Antibody substitutions against an Actinomycetes polyketide cyclase family protein

The target is a polyketide cyclase / dehydrase and lipid transport protein from Actinomycetes.

Target sequence: MSTISESVNVTVPIRAAYDQWTRFETFPQFMKDVEEIRRLADGTLRWTVRIAGVTREFTARITELLPDGRVAWTSLDGPTHAGVVTFRRLDETTTRVTVQLEIDPAGFAGRTGDGPGPLGRRVKGDLQRFKRFIESRYAAGRG

Starting antibody Fv, numbered sequentially along each chain: VH: EVQLVESGGGLVQPGGSLRLSCAASGYTFSYFDINWVRQAPGKGLEWMGWIFAYNGKAIYADSVKGRFTFSLDTSKSTAYLQMNSLRAEDTAVYYCARDGLYYYMDYWGQGTLVTVSS VL: DIQMTQSPSSLSASVGDRVTITCKASQNIYNFLAWYQQKPGKAPKALIYSASRLQSGVPYRFSGSGSGTDFTLTISSLQPEDFATYYCQQYFITPYTFGQGTKVEIK

Co-folded model of the target and the binder:
């Protein structure tokens, strides 16, 4: 199991950052390798990810939704992993978002092959995309 | 200011078709999803579905799946509802509503009435 | 599907009264609960989101509370313009669902 931890500061209020991460269905808009997330009737999440042309599906359970504080999930099938997103108010308009993933590198090795280093860069890239996405969306939504 | 304006409602015979429009203004259309909600005369609100502005993918309530189609024209900041095989029970005021920054329906149009009768 | 049940279906109250409307979800929806006000012949307007947050421009006499399955909308001092039907709505799991509505009549 490997731990990946990446952070980004976003110029949006903590509520906007937190609420965005509770909308799992929107993750494809900023997570490069996520093709779809469906919320199932039992409250679990069906993920479809595509990494370099290889499609994988798995189900995850939401383990925590603490307003403005934490969003967490764990895999129920497929590659073993768990994710935690935490939020820290830096000021009224700026939030630090930290993503921590616990992953089994063997579950991802077949595509990139080389261990957790490429996954760290992927998560960092996703957080930079998230930053651009949420800052643009927040500005556009304030009218 | 954010505004949504529905149009295209009217009288239609059972089995007929009708296309509704939802013209949006006052915000960047491509960043915010559109819900369709209807209300039969004297009844409550029924969520019909949702279209992602980002890619045009839609989610439909079972009551309309297969008969109704959502679409977008982002160049006109407009969402569309194509209704086919209309039935008397589809008689309602049809609203479009924006999913806002916090993913509830924060702005609604005034609605357009669709009447399905012989 | 998540069923939303409001109580009461209707009520009559006087100007200045405290009014409480409840909404129960058939399963945990965390705080993904909105309240809407609809006046006769008009479109709904958002009042409350995230169970307890006021939409911009909504008077402070409106408040929301609750989480999980049990939610409450409170009007602390009823005004003549508050004559309307009120709906709760969950936005946790599609299909999104509304309560059946609560009609508030002013005596």

All structures and effects on binding come from computed models of the complex, not from measurement.

Trial 1. What does light R53K do to the starting design? Prediction: The substitution is computed to be strongly unfavorable, so the starting design remains the current lead. Light Arg53 forms a salt bridge with target Asp68 and lies against target Arg15 despite their like charges. With lysine, the model finds no reliable binding arrangement. Charge is conserved, so arginine's reach or flat guanidinium group probably matters.

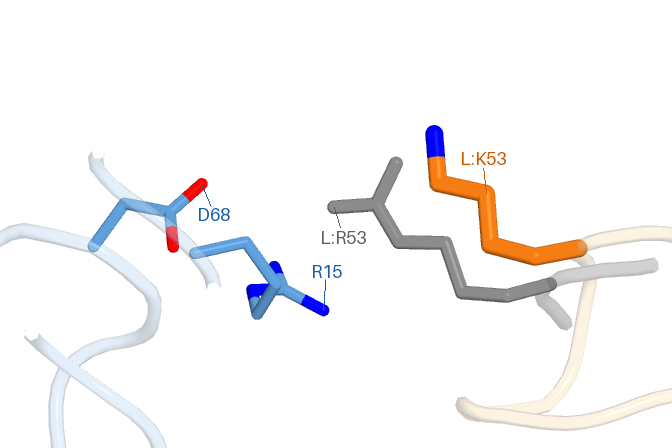
Light R53K with target Arg15 and Asp68; the old side chain is gray, the new one orange and the target's residues blue. Here and below, any dashes link polar atoms that lie close in one sampled model; the text counts only contacts that most of the models share.

Trial 2. How does light Y91D fare? Prediction: It is predicted to be advantageous and enters the current lead. Light Tyr91 hydrogen-bonds to target Arg23 through the backbone. Aspartate keeps that bond and adds a salt bridge to the same arginine, which also gains a backbone hydrogen bond with heavy Tyr103. Pairing opposite charges is the likely benefit.

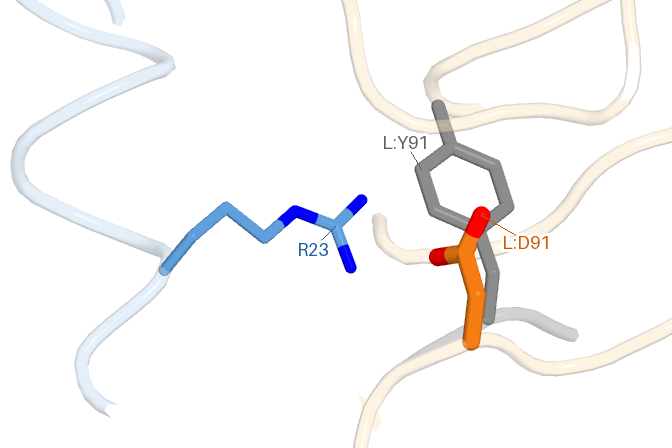
Light Y91D beside target Arg23.

Trial 3. What follows from heavy Y54N with light F92M? Prediction: The predicted effect is strongly negative, and neither is kept. Heavy Asn54 stays against target Gln29 and adds a hydrogen bond to it. Light Met92 retains the backbone bond to target Arg39 but loses phenylalanine's packing against target Arg39 and Ile62. Removing either aromatic ring could be responsible.

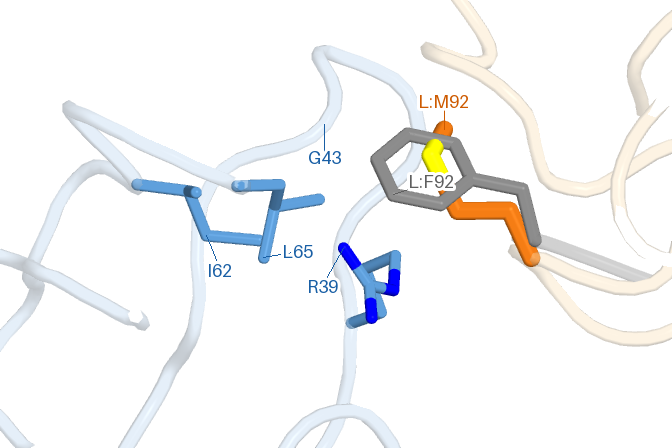
Light F92M with target Arg39, Gly43, Ile62 and Leu65.

Trial 4. What happens with heavy G100F? Prediction: It is predicted to be tolerated, leaving the current lead unchanged. Heavy Gly100's backbone hydrogen bond to target Arg137 gives way to ring contact with target Gly141. Heavy Tyr31 and Leu101 also lose their backbone bonds to that arginine, while heavy Arg98 gains a bond to the backbone of target Gly141. Gains and losses appear to cancel.

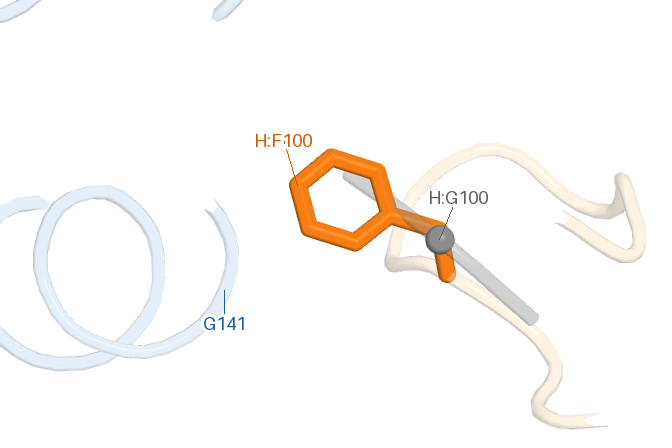
Heavy G100F next to target Gly141.

Trial 5. How does the design respond to light Y30R? Prediction: This is computed to be highly unfavorable, and tyrosine stays. Both side chains rest on target Leu65, so the contacts alone do not explain the drop. An aromatic ring plausibly suits that hydrophobic neighbor better than a flexible, charged chain.

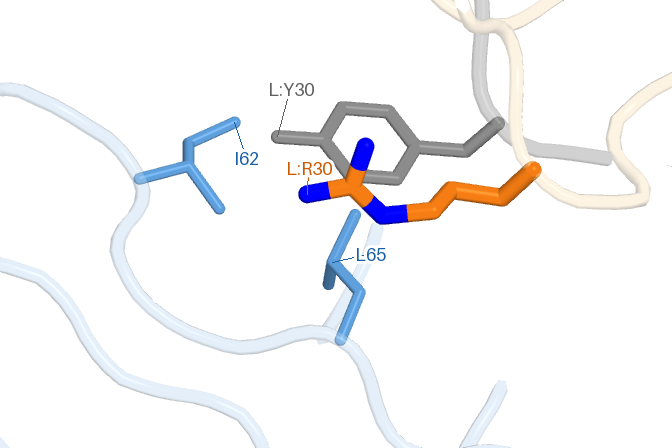
Light Y30R near target Ile62 and Leu65.

Trial 6. What comes of combining heavy K57F and light I93V? Prediction: The pair is predicted to be severely damaging and is dropped. Heavy Phe57 reaches target Glu36, where lysine had no consistent partner. Light Val93 keeps isoleucine's contact with target Arg39 but loses target Ala41. The cost may lie in the shorter side chain, in removing a positive charge near a glutamate, or in both.

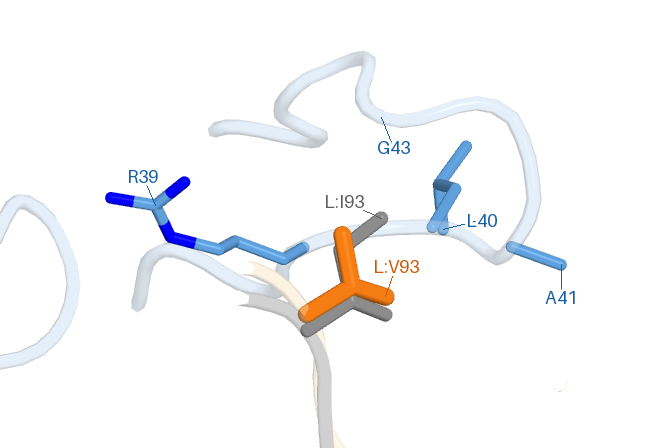
Light I93V with target Arg39, Leu40, Ala41 and Gly43.

Trial 7. What is the effect of light Y30F with light D91Y? Prediction: The predicted effect is sharply negative, so the current lead stands. The antibody can no longer be placed reliably. Before, light Tyr30 touched target Leu65 and light Asp91 paired with target Arg23. Tyrosine cannot make that salt bridge, but the starting design had a defined interface with light Tyr91, which suggests that losing the light Tyr30 hydroxyl also matters.

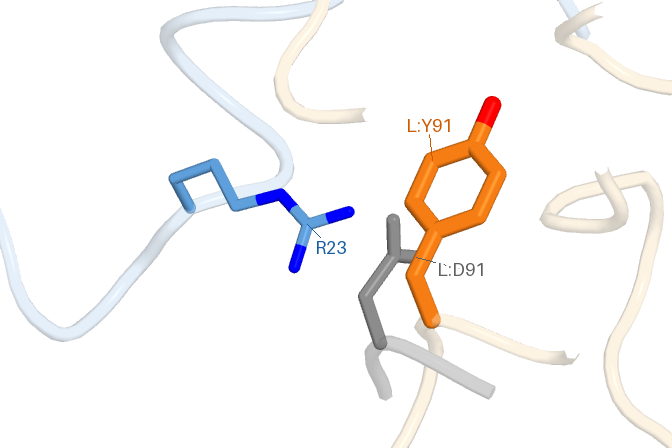
Light D91Y beside target Arg23.

Trial 8. How do heavy G100W and light F92Y perform together? Prediction: They are computed to be unfavorable and are not retained. Heavy Trp100 lies against target Tyr138 and Gly141, but heavy positions 100 and 101 lose their backbone bonds to target Arg137. Light Tyr92 still holds target Arg39 while exchanging target Ile62 for Gly43. The bulky indole may displace the heavy loop, though the added hydroxyl could also contribute.

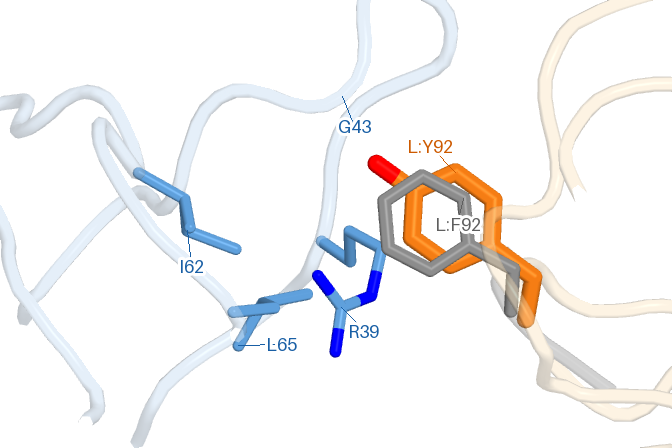
Light F92Y among target Arg39, Gly43, Ile62 and Leu65.

Trial 9. What does heavy Y31F change? Prediction: The predicted effect is neutral, and the current lead keeps tyrosine. Phenylalanine preserves the packing against target Ser136, Arg137 and Ala140, along with the backbone bond to that arginine. The hydroxyl therefore seems dispensable here.

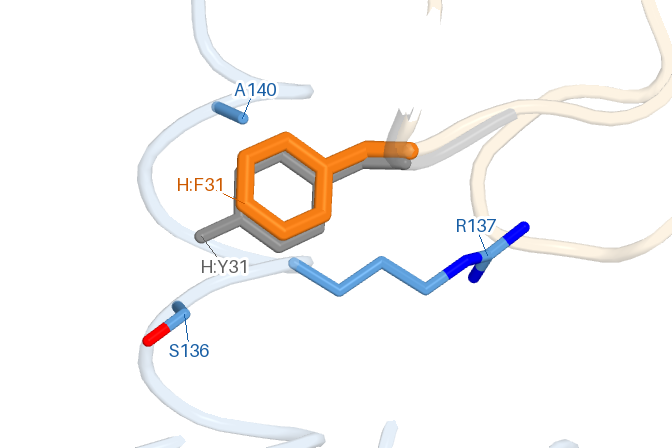
Heavy Y31F with target Ser136, Arg137 and Ala140.

Trial 10. What results from heavy L101I plus heavy Y102H? Prediction: The combination is computed to be favorable, and both are carried forward. Heavy His102 stays against target Arg15 and Ala16 and hydrogen-bonds to target Asp19, which tyrosine only rested on. Heavy Ile101 still contacts target Arg137 and Tyr138, but gives up leucine's backbone bond to the former and its contact with target Gly141. Heavy Arg98 now bonds to that glycine's backbone. Giving the aspartate a polar partner may be the gain, but neither substitution is tested alone.

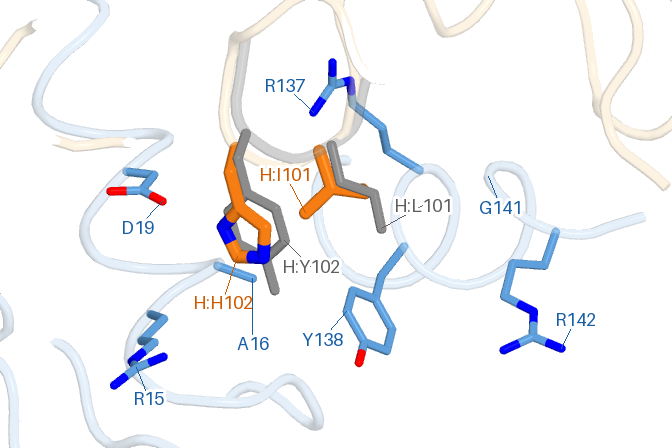
Heavy Y102H and L101I with target Arg15, Ala16, Asp19, Arg137, Tyr138 and Gly141.

Trial 11. How does heavy F32R compare with the current lead? Prediction: It is predicted to be damaging and is discarded. Heavy Phe32 covers target Arg137, Ala140 and Gly141. Arginine adds hydrogen bonds to the target backbone but loses the alanine contact and brings positive charge close to target Arg137. Heavy Arg98 also loses its bond to target Gly141. Repulsion and poorer packing probably outweigh the new bonds.

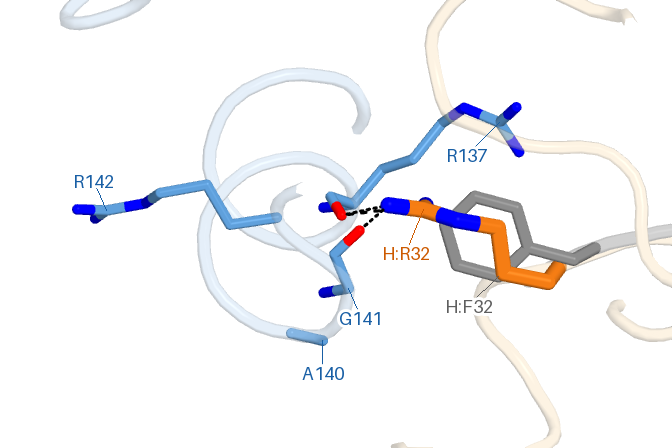
Heavy F32R near target Arg137, Ala140, Gly141 and Arg142.

Trial 12. What about the opposite charge, heavy F32D? Prediction: The predicted effect is again negative, so phenylalanine remains. Aspartate forms a salt bridge with target Arg137, but the ring's packing disappears, as does the heavy Arg98 bond to target Gly141. Since both charges fare worse, this position appears to need nonpolar coverage more than charge pairing.

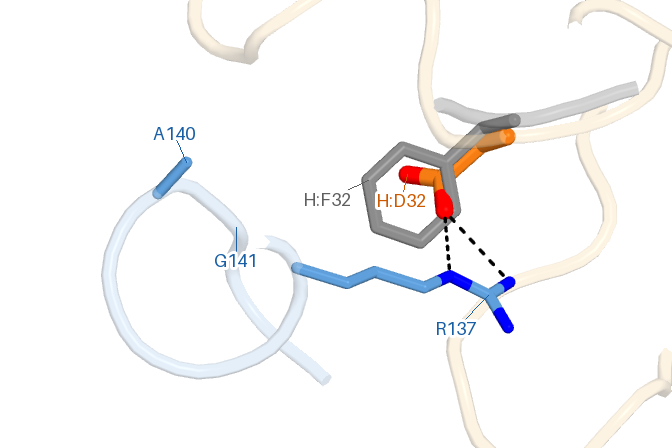
Heavy F32D with target Arg137, Ala140 and Gly141.

Trial 13. What happens when light F32L accompanies light F92H? Prediction: Together they are computed to be very unfavorable, and both are set aside. Light Phe32 sits against target Thr22, Arg23 and Leu65, whereas leucine only grazes the first and last. Light His92 adds a hydrogen bond to target Arg39 but loses the packing against target Arg39 and Gly43. Reduced packing is a likely cause, though each site's share is unknown.

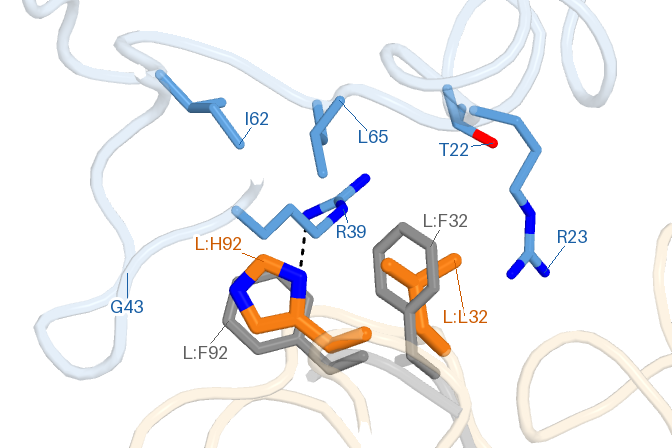
Light F92H and F32L with target Thr22, Arg23, Arg39, Gly43 and Leu65.

Trial 14. How does the pairing of heavy D99L and light I93W turn out? Prediction: The predicted effect is positive, and both join the current lead. Light Ile93 touched target Arg39 and Ala41; tryptophan spreads across target Arg39, Gly43, Thr44 and Leu45 and hydrogen-bonds to the backbone of target Leu40. Light Phe92 shifts its packing from target Arg39 to Leu65, and target Arg23 gains a bond to light Tyr96 while losing its backbone bond with heavy Tyr103. Heavy position 99 only brushes target Arg137 before and after. The contacts point toward the broad indole, but removing the aspartate may also help.

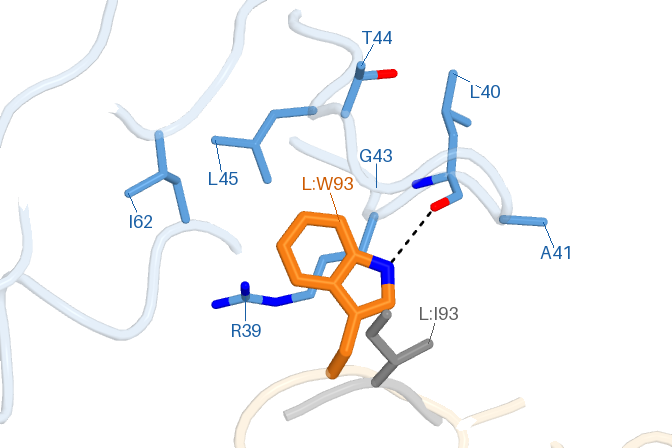
Light I93W with target Arg39, Leu40, Ala41, Gly43, Thr44 and Leu45.

Trial 15. What do heavy Y27Q and heavy Y31I do jointly? Prediction: They are predicted to be damaging, and the current lead holds. Heavy Gln27 bonds to the backbone of target Ala140, which tyrosine scarcely reached. Heavy Ile31 keeps target Arg137 and Ala140 but loses Ser136. Farther away, light Trp93 loses its bond to target Leu40 and its contact with target Thr44. This suggests a shift in the overall fit, which either substitution could cause.

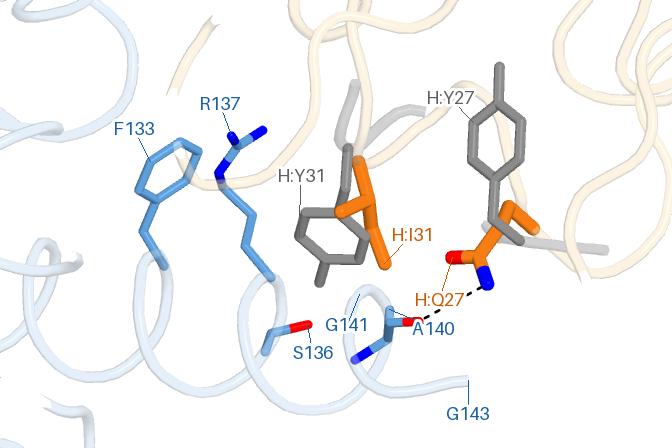
Heavy Y31I and Y27Q near target Phe133, Ser136, Arg137 and Ala140.

Trial 16. Where do heavy Y31R and light S50R leave the design? Prediction: The pair is predicted to be tolerated, but is not adopted. Heavy Arg31 hydrogen-bonds to target Ser136 and keeps the backbone bond to target Arg137, while giving up tyrosine's packing against both. Light Ser50 hardly met target Asp19; arginine forms a salt bridge with it and bonds to target Thr22, but approaches the positive target Arg23. The new polar contacts may just offset the repulsion and lost packing.

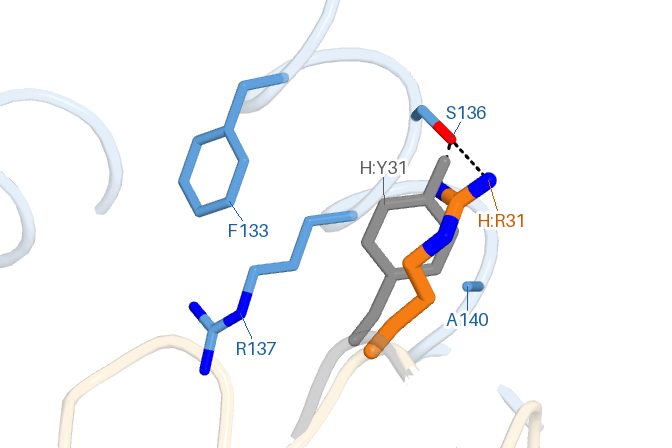
Heavy Y31R with target Phe133, Ser136, Arg137 and Ala140.

Trial 17. What is the outcome of heavy G100K? Prediction: It is computed to be unfavorable, and glycine stays. Lysine forfeits the backbone bond to target Arg137 and only skims target Gly141. Heavy Tyr103 also loses its hydrogen bond and packing with that arginine. Unlike the phenylalanine of trial 4, lysine seems to offer too little in return.

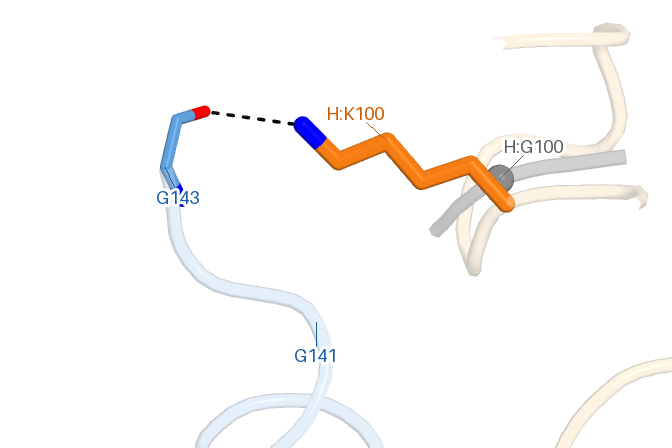
Heavy G100K beside target Gly141 and Gly143.

The best design overall is that of trial 14, carrying heavy D99L, L101I and Y102H with light Y91D and I93W. It is computed to be far more favorable than the start, and its interface is modelled with confidence.

Final sequences: VH: EVQLVESGGGLVQPGGSLRLSCAASGYTFSYFDINWVRQAPGKGLEWMGWIFAYNGKAIYADSVKGRFTFSLDTSKSTAYLQMNSLRAEDTAVYYCARLGIHYYMDYWGQGTLVTVSS VL: DIQMTQSPSSLSASVGDRVTITCKASQNIYNFLAWYQQKPGKAPKALIYSASRLQSGVPYRFSGSGSGTDFTLTISSLQPEDFATYYCQQDFWTPYTFGQGTKVEIK

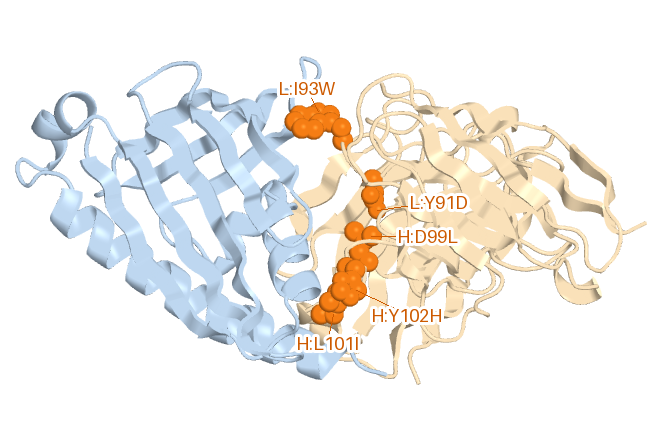
The whole final complex, with the target pale blue, the antibody pale orange and the side chains that differ from the start as orange spheres.

On the light chain, the predictions favor aspartate at 91 to pair with target Arg23, and arginine rather than lysine at 53, beside target Asp68 and Arg15. They also favor aromatic rings: light Tyr30, Phe32 and Phe92 around target Leu65, and light Trp93, introduced together with heavy Leu99, over the target stretch from Arg39 to Leu45.

On the heavy chain, they favor surrounding target Arg137 with tyrosine or phenylalanine at 31, phenylalanine at 32, glycine at 100 (where phenylalanine is tolerated) and tyrosine at 103. Hydrophobic heavy Ile101 and heavy His102, which bonds to target Asp19, are favored as a pair.

The predictions argue against charge at heavy 32, lysine at heavy 100 and arginine at light 30. Trading an aromatic ring's packing for a new hydrogen bond or salt bridge usually brings no predicted gain here, and polar contacts look most useful where the neighboring packing largely survives.